Biochemist: Which surface does the nanobody cover on this target, a glyoxalase/bleomycin resistance/dioxygenase family protein from Nocardia?

Target: MPGPRFAFTKLLVNDLPAQFDFYSKVFGRVERTRYEFDDRRDPLAEIIMTSPDGTEQSLVLLHYKNRPAPAPGSAVIGFEVHGLDDIVRRAEQAGATVTEPPTTMTEIGIRVAFVADPEGHVLELFERL

Starting nanobody: EVQLVESGGGLVQAGGSLRLSCAASGRSLRFYEMGWFRQAPGKERTFVARINGLLGSTYYADSVKGRFTISRDNAKNTVYLQMNSLKPEDTAIYYCAAELLVGGTSKYYYWGQGTQVTVSS

A model of the two together, with the target as the first chain:
């Protein structure tokens, strides 16, 4: 019997178009599909994002139309990248805040940075040496 | 390579309070889960409290819940342990520790040299 499989993460956001633009521009996320669900007590919209080749687990942006997203900071979303310094620069230019600039962790063979997306969601960006 | 220096230990009467500090240098606390451990004479080192340096979430040993508070000051790159309602059983050397917790790979521990806390009856 196959065990449980990790399928997706949903990130609750206030500004769905702006947040999608950020993840698309900085991390190359593409829209797989989107949904609107307006005929309920708590109307919502979401964009299901994935890698360009469609092979990665989805990162979903979820917006509840009539209430603010909860305060961010309870989770960390990780991206493995190539060209960490360039990605961090692009993130900042797209509205992110750099909380820890690229730092080399020789003992584990990576470079790592922390940024907050435009709404304050915590991103850990790392590159293998 | 983070270096940790504890301070704030001393002698205090039961029911009293102390605040321990752990100053980190070399790297930002945000890369670590920071913790306090203690070791009484002739005993193994035991967990007291921890705080995630990035997220700020905390966790406490049952023996100290409600009495001790771990906190951090990112501007000073320092972690604190506020110890209230101290008991003679809290007497120990208190060690600050940093667990490297990035990239989802290896764990490495860095330790301070310890600070003595003595609680008299």
């Amino acid at each position: 019997m196959p065990g449980p499989r990790f399928a997706f993460t949903k990130l609750l956001v206030n500004d769905l178009p702006a947040q999608f633009d950020f993840y698309s521009k900085v991390f190359g996320r593409v829209e797989r599909t989107r949904y609107e669900f307006d005929d309920r007590r708590d109307p919502l919209a979401e964009i299901i994002m994935t890698s360009p080749d469609g092979t990665e687990q989805s990162l979903v942006l979820l917006h509840y139309k009539n209430r603010p997203a909860p305060a961010p900071g309870s989770a960390v979303i990780g991206f493995e990248v190539h060209g960490l310094d360039d990605i961090v620069r692009r993130a900042e230019q797209a509205g992110a805040t750099v909380t820890e600039p690229p730092t080399t962790m020789t003992e584990i063979g990576i470079r790592v940075a922390f940024v907050a997306d435009p709404e304050g969601h915590v991103l850990e960006l790392f590159e293998r040496l | 390579e983070v270096q940790l220096v504890e301070s704030g230990g001393g002698l205090v009467q039961a029911g009293g309070s102390l605040r321990l500090s752990c100053a980190a240098s070399g790297r930002s606390l945000r890369f670590y889960e920071m913790g306090w451990f203690r070791q009484a004479p002739g005993k193994e080192r035991t967990f007291v409290a921890r705080i995630n340096g990035l997220l700020g979430s905390t966790y406490y040993a049952d023996s100290v819940k409600g009495r001790f508070t771990i906190s951090r000051d990112n501007a000073k790159n320092t972690v604190y342990l506020q110890m209230n309602s101290l008991k003679p059983e809290d007497t120990a050397i208190y060690y600050c520790a940093a667990e490297l917790l990035v990239g989802g790979t290896s764990k490495y521990y860095y330790w301070g040299q310890g600070t003595q806390v003595t609680v008299s009856s």

Structural biologist: It covers strands and adjoining loops, where the target's hydrophobic M105, V112 and F114 lie alongside acidic E100, E107 and E124. Numbering is sequential along each chain, with no antibody scheme. Structures and outcomes alike come from a prediction model, not from experiments.

Biochemist: What do the nanobody mutations R30L and T105I do together?

Structural biologist: R30 in CDR1 forms a salt bridge with target E100, while T105 in CDR3 has no steady partner. The mutant scores below the starting design, which remains the incumbent. It cannot be placed reliably, so contacts offer no explanation.

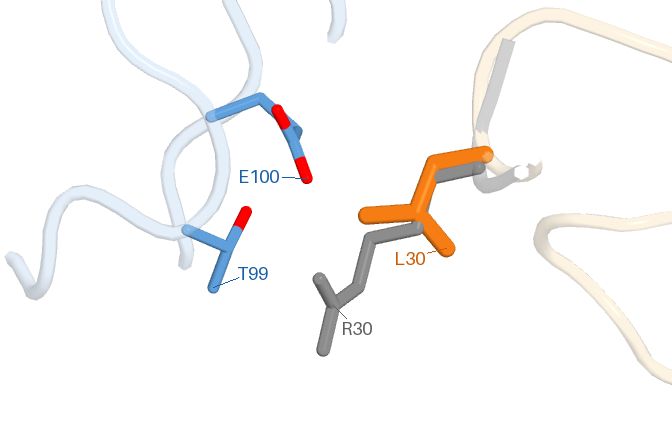
R30L beside target T99 and E100, with the old side chain gray, the new one orange and target residues blue. These views use one predicted model apiece and draw its polar contacts as dashes; the text goes by what most predictions agree on, which may be fewer bonds.

Biochemist: And R30G with G103V?

Structural biologist: R30 pairs with target E100, and G103 in CDR3 makes a backbone hydrogen bond to target E124. This scores above the incumbent and replaces it. G30 only grazes the target, while V103 keeps the bond and adds packing against target F126. That hydrophobic contact may help, though neither mutation is tested alone.

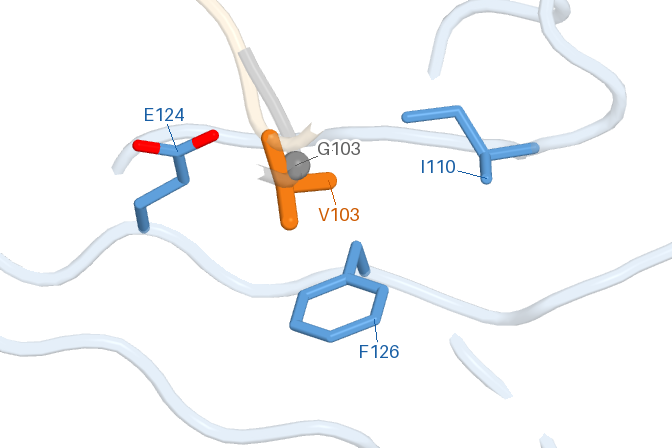
G103V with target I110, E124 and F126.

Biochemist: How about K107G and Y108P in CDR3?

Structural biologist: K107 has no lasting contact; Y108 lies against target E107 and I108 and hydrogen-bonds to the former's backbone. The mutant scores about level with the incumbent, which stays. G107 makes no contact and P108 merely brushes those residues, suggesting the tyrosine's contacts are dispensable.

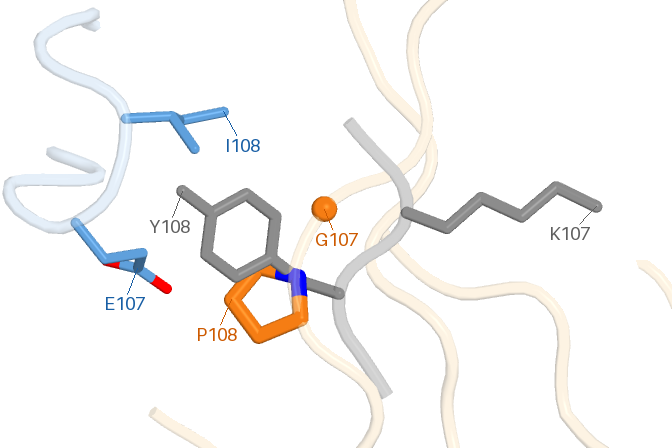
Y108P and K107G near target E107 and I108.

Biochemist: What happens with F31K?

Structural biologist: F31 in CDR1 nestles among target E100, T103, M105, V112 and F114. Lysine scores far below the incumbent, and no dependable pose emerges. A flexible, charged side chain is probably a poor substitute for a ring on this largely hydrophobic patch.

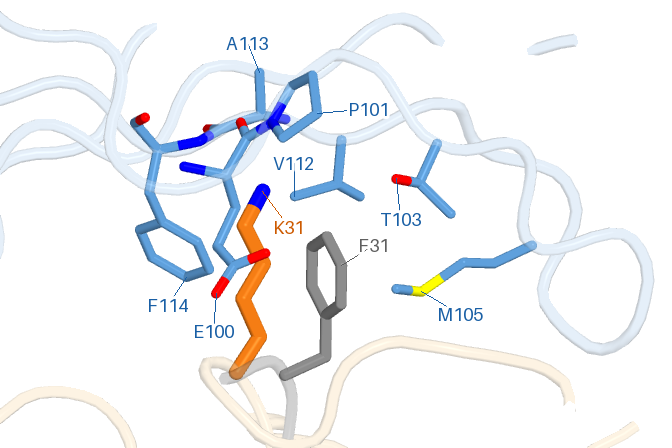
F31K overlaid on the incumbent's pose, near target M105, V112 and F114.

Biochemist: And Y110L?

Structural biologist: Y110 in CDR3 hydrogen-bonds to target E107. The mutant scores below the incumbent. Leucine finds no steady contact, and the missing hydroxyl, a suitable donor for a carboxylate, may explain the drop.

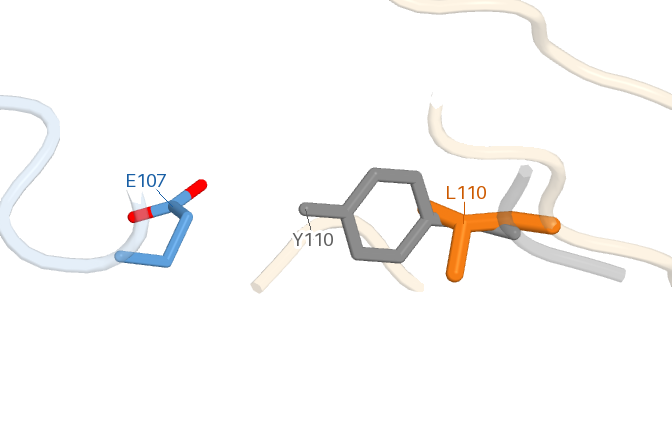
Y110L and target E107.

Biochemist: What about G30L with E99R?

Structural biologist: G30 skims target E100 and F114, while E99 in CDR3 has no regular partner. Together they score far below the incumbent. With the pose uncertain, neither mutation can be singled out.

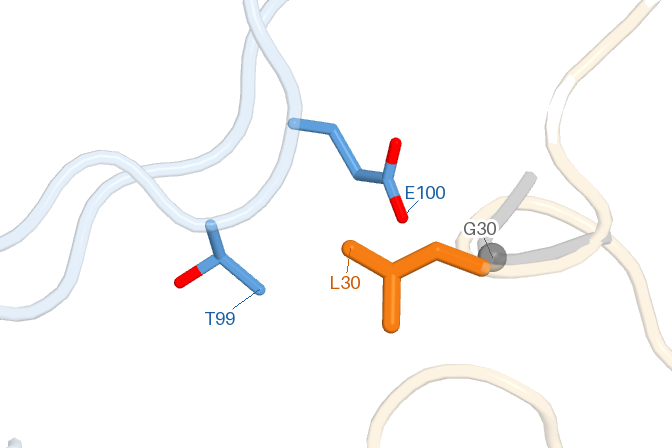
G30L overlaid on the incumbent's pose, beside target T99 and E100.

Biochemist: How does G30V fare with V103Y?

Structural biologist: G30 hardly meets the target; V103 has its backbone bond to target E124 and rests on F126. This pair scores below the incumbent. V30 packs against target E100, and Y103 keeps the valine's contacts while adding a hydrogen bond to target R128. Those gains don't explain the decline.

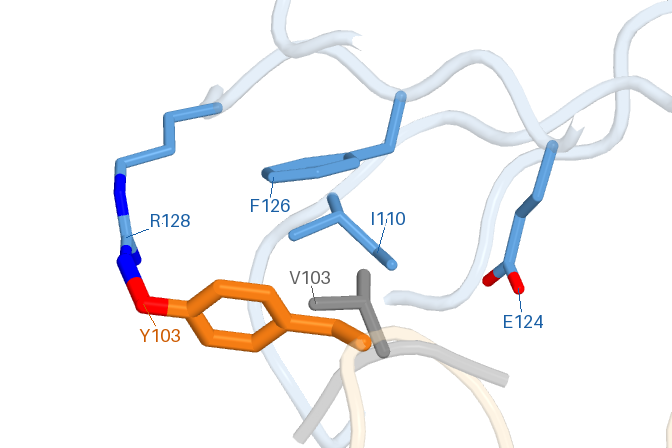
V103Y with target E124, F126 and R128.

Biochemist: And M34I plus L54V?

Structural biologist: M34 in CDR1 makes no steady target contact, and L54 in CDR2 leans on target F114. Scoring above the incumbent, this mutant takes over. I34 stays off the target, V54 still meets target F114, and nanobody Y108 stops packing against target E107. Beta-branched side chains might settle the loops, but the contacts reveal no clear cause.

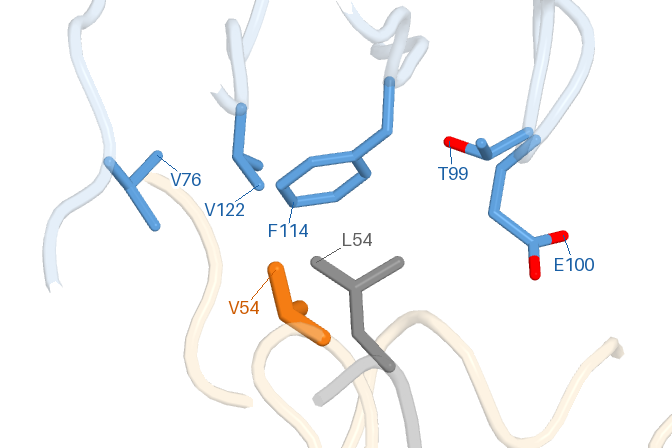
L54V near target V76, F114 and V122.

Biochemist: What do R27I and F31R do?

Structural biologist: R27 in CDR1 lies along target M105 and forms a salt bridge with E107; F31 occupies the hydrophobic patch. The mutant scores far below the incumbent and lacks a trustworthy pose. Putting charge on that patch is a plausible cause, although losing the bridge could contribute.

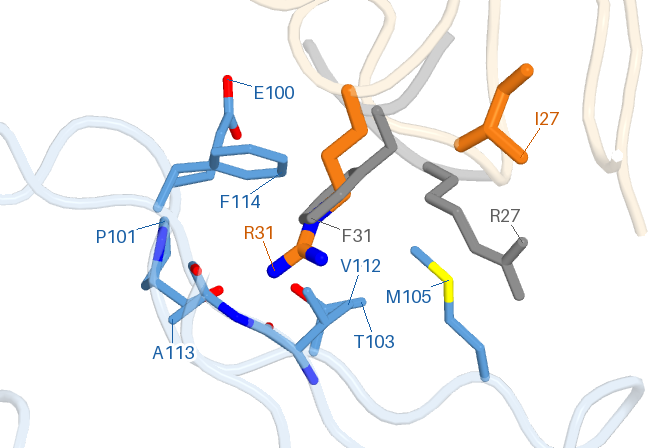
F31R and R27I overlaid on the incumbent's pose, near target M105, V112 and F114.

Biochemist: And R27Y with V102I?

Structural biologist: R27 contacts target M105 and E107, while V102 in CDR3 sits against target M105, V112 and F114. The result scores below the incumbent. Y27 packs against target T103, M105 and E107, hydrogen-bonding to E107 and the T104 backbone. I102 trades target M105 for I110, and target E107 gains a bond from nanobody E1 but loses the one from Y110. Perhaps neutral hydrogen bonds cannot replace the charge pair, though the larger I102 could also be responsible.

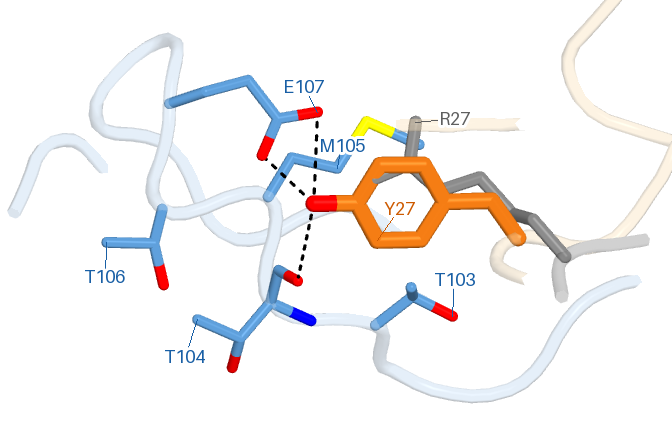
R27Y with target T103, T104, M105 and E107.

Biochemist: What about E99R with T105S?

Structural biologist: E99 has no steady partner, and T105 in this incumbent rests against target I108. The mutant scores above the incumbent, so both mutations carry forward. R99 makes no lasting contact, S105 only brushes target I108, and nanobody V103 and Y108 lose packing against target I110 and I108, respectively. A more positive loop might suit this acidic surface, but direct contacts don't explain the gain. It also casts suspicion on G30L in the earlier pairing with E99R.

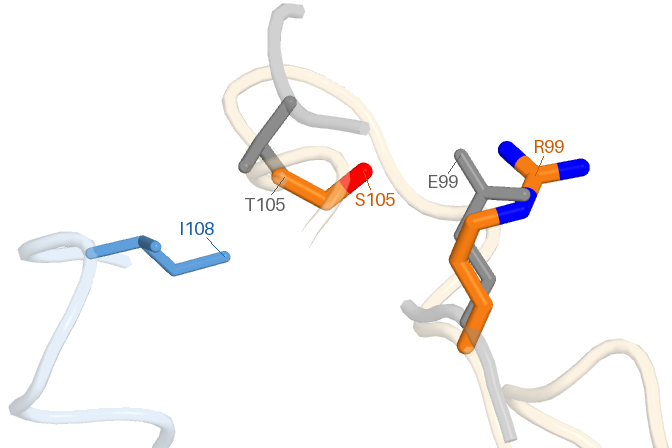
T105S and E99R with target I108.

Biochemist: How do F31E and L55I fare?

Structural biologist: F31 covers the hydrophobic patch, and L55 in CDR2 touches target V76 and V122. They score far below the incumbent, with no reliable placement. Glutamate removes the ring and would sit near acidic target E100, a likely penalty, though L55I's share is unknown.

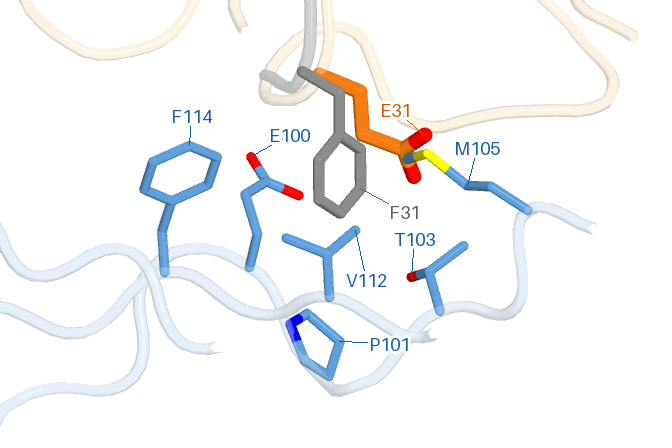
F31E overlaid on the incumbent's pose, near target E100, M105 and F114.

Biochemist: And R27F with G30L?

Structural biologist: R27 bridges to target E107 beside M105, and G30 grazes target E100 and F114. This mutant scores far below the incumbent. Its pose is unresolved, but phenylalanine cannot form a salt bridge, and leucine at position 30 again accompanies a drop.

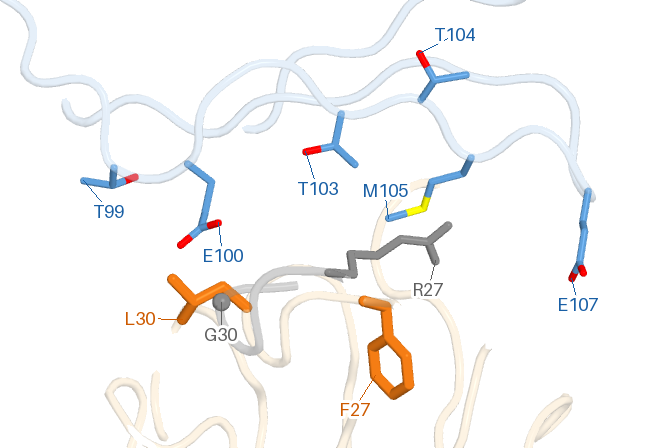
R27F and G30L near target E100, M105 and E107.

Biochemist: What comes of F31T with S105W?

Structural biologist: F31 lies on the patch around target V112, while S105 lightly touches target I108. The pair scores far below the incumbent, and the model settles on no pose. Threonine is probably too small and polar to replace the ring, although the bulky tryptophan may also interfere.

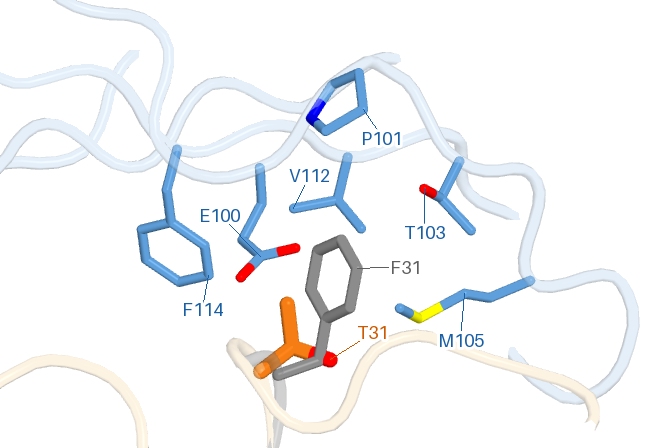
F31T overlaid on the incumbent's pose, near target M105, V112 and F114.

Biochemist: How about R27L and S28K?

Structural biologist: R27 engages target M105 and E107, and its neighbor S28 hydrogen-bonds to target E100. The combination scores far below the incumbent. No convincing pose results; disturbing both polar attachments may cost more than a nearby lysine can restore.

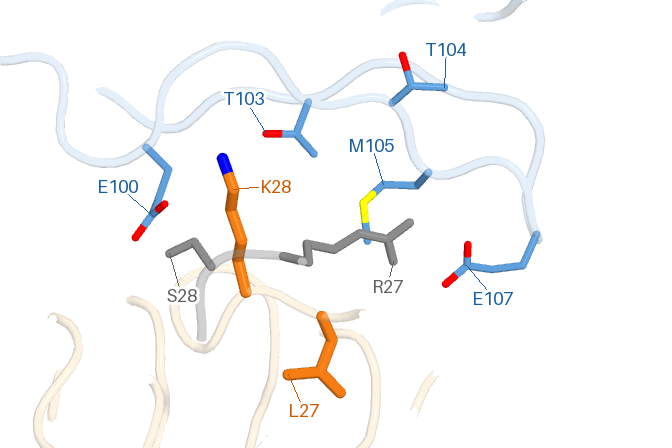
R27L and S28K with target E100, M105 and E107.

Biochemist: And V102N with V103W?

Structural biologist: V102 rests on target V112 and F114; V103 meets target F126 and bonds through its backbone to E124. This scores far below the incumbent. Both new residues add hydrogen bonds to target E124, and W103 spreads across target I108, I110 and F126. However, N102 loses the valine's hydrophobic packing, which may matter more, or the large ring may strain the loop.

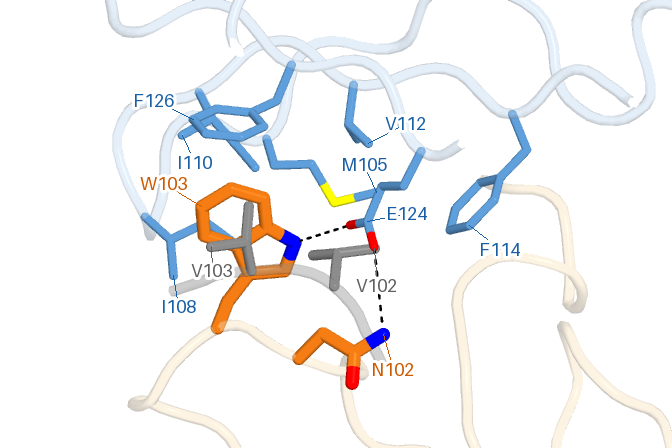
V103W and V102N near target V112, F114, E124 and F126.

Biochemist: What does Y108S do?

Structural biologist: In this incumbent, Y108 has no persistent target contact. Serine scores above it and is kept. S108 has no steady partner either, but nanobody L55 gains packing against target G73, and nanobody V102 against target M105. Removing an idle ring may let the loops seat more closely.

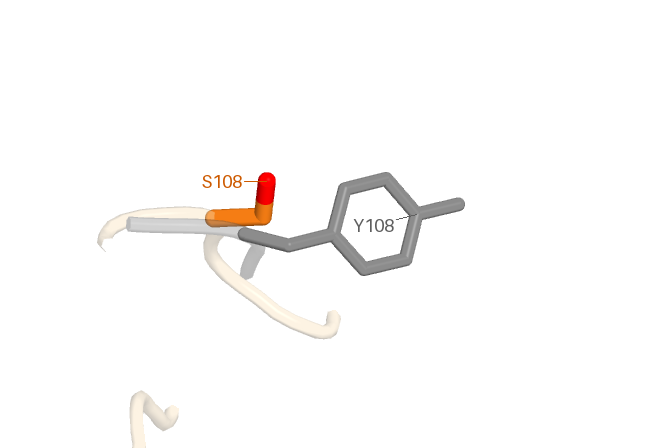
Y108S, with no target residue close enough to draw.

Biochemist: Which design is best overall?

Structural biologist: The one carrying R30G, M34I, L54V, E99R, G103V, T105S and Y108S. It scores far above the start, with a confidently predicted interface.

Final nanobody: EVQLVESGGGLVQAGGSLRLSCAASGRSLGFYEIGWFRQAPGKERTFVARINGVLGSTYYADSVKGRFTISRDNAKNTVYLQMNSLKPEDTAIYYCAARLLVVGSSKSYYWGQGTQVTVSS

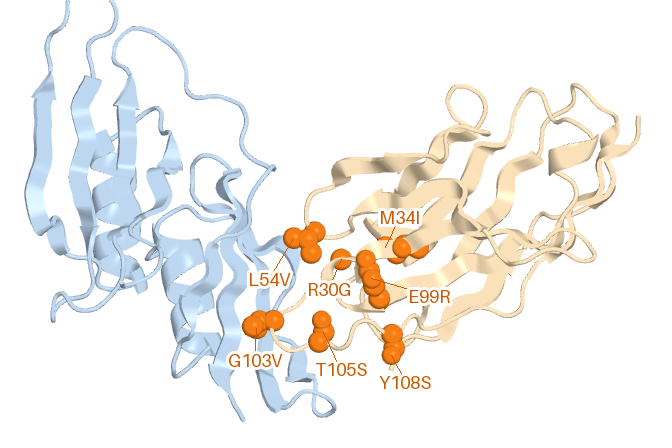
The final complex, with the target pale blue, the nanobody pale orange and side chains that differ from the start as orange spheres.

Biochemist: So what does this target want from a binder?

Structural biologist: The predictions favor a hydrophobic center with polar partners for the surrounding acids. The nanobody's aromatic F31 and compact V102 cover target M105, V112 and F114, supported by aliphatic side chains at nanobody positions 54, 55 and 100. Valine at nanobody 103 combines packing on target F126 with a backbone bond to E124. Around that center, they favor keeping positive R27 for target E107, the S28 hydroxyl for target E100, and tyrosine over leucine at nanobody 110.

Small residues suit nanobody positions 30 and 108, although only the latter is changed alone. The predictions argue against charged or small polar replacements for F31. From paired mutations, and so less firmly, they also disfavor losing R27, leucine or valine at 30, asparagine at 102 and large aromatics at 103, even when those changes add contacts.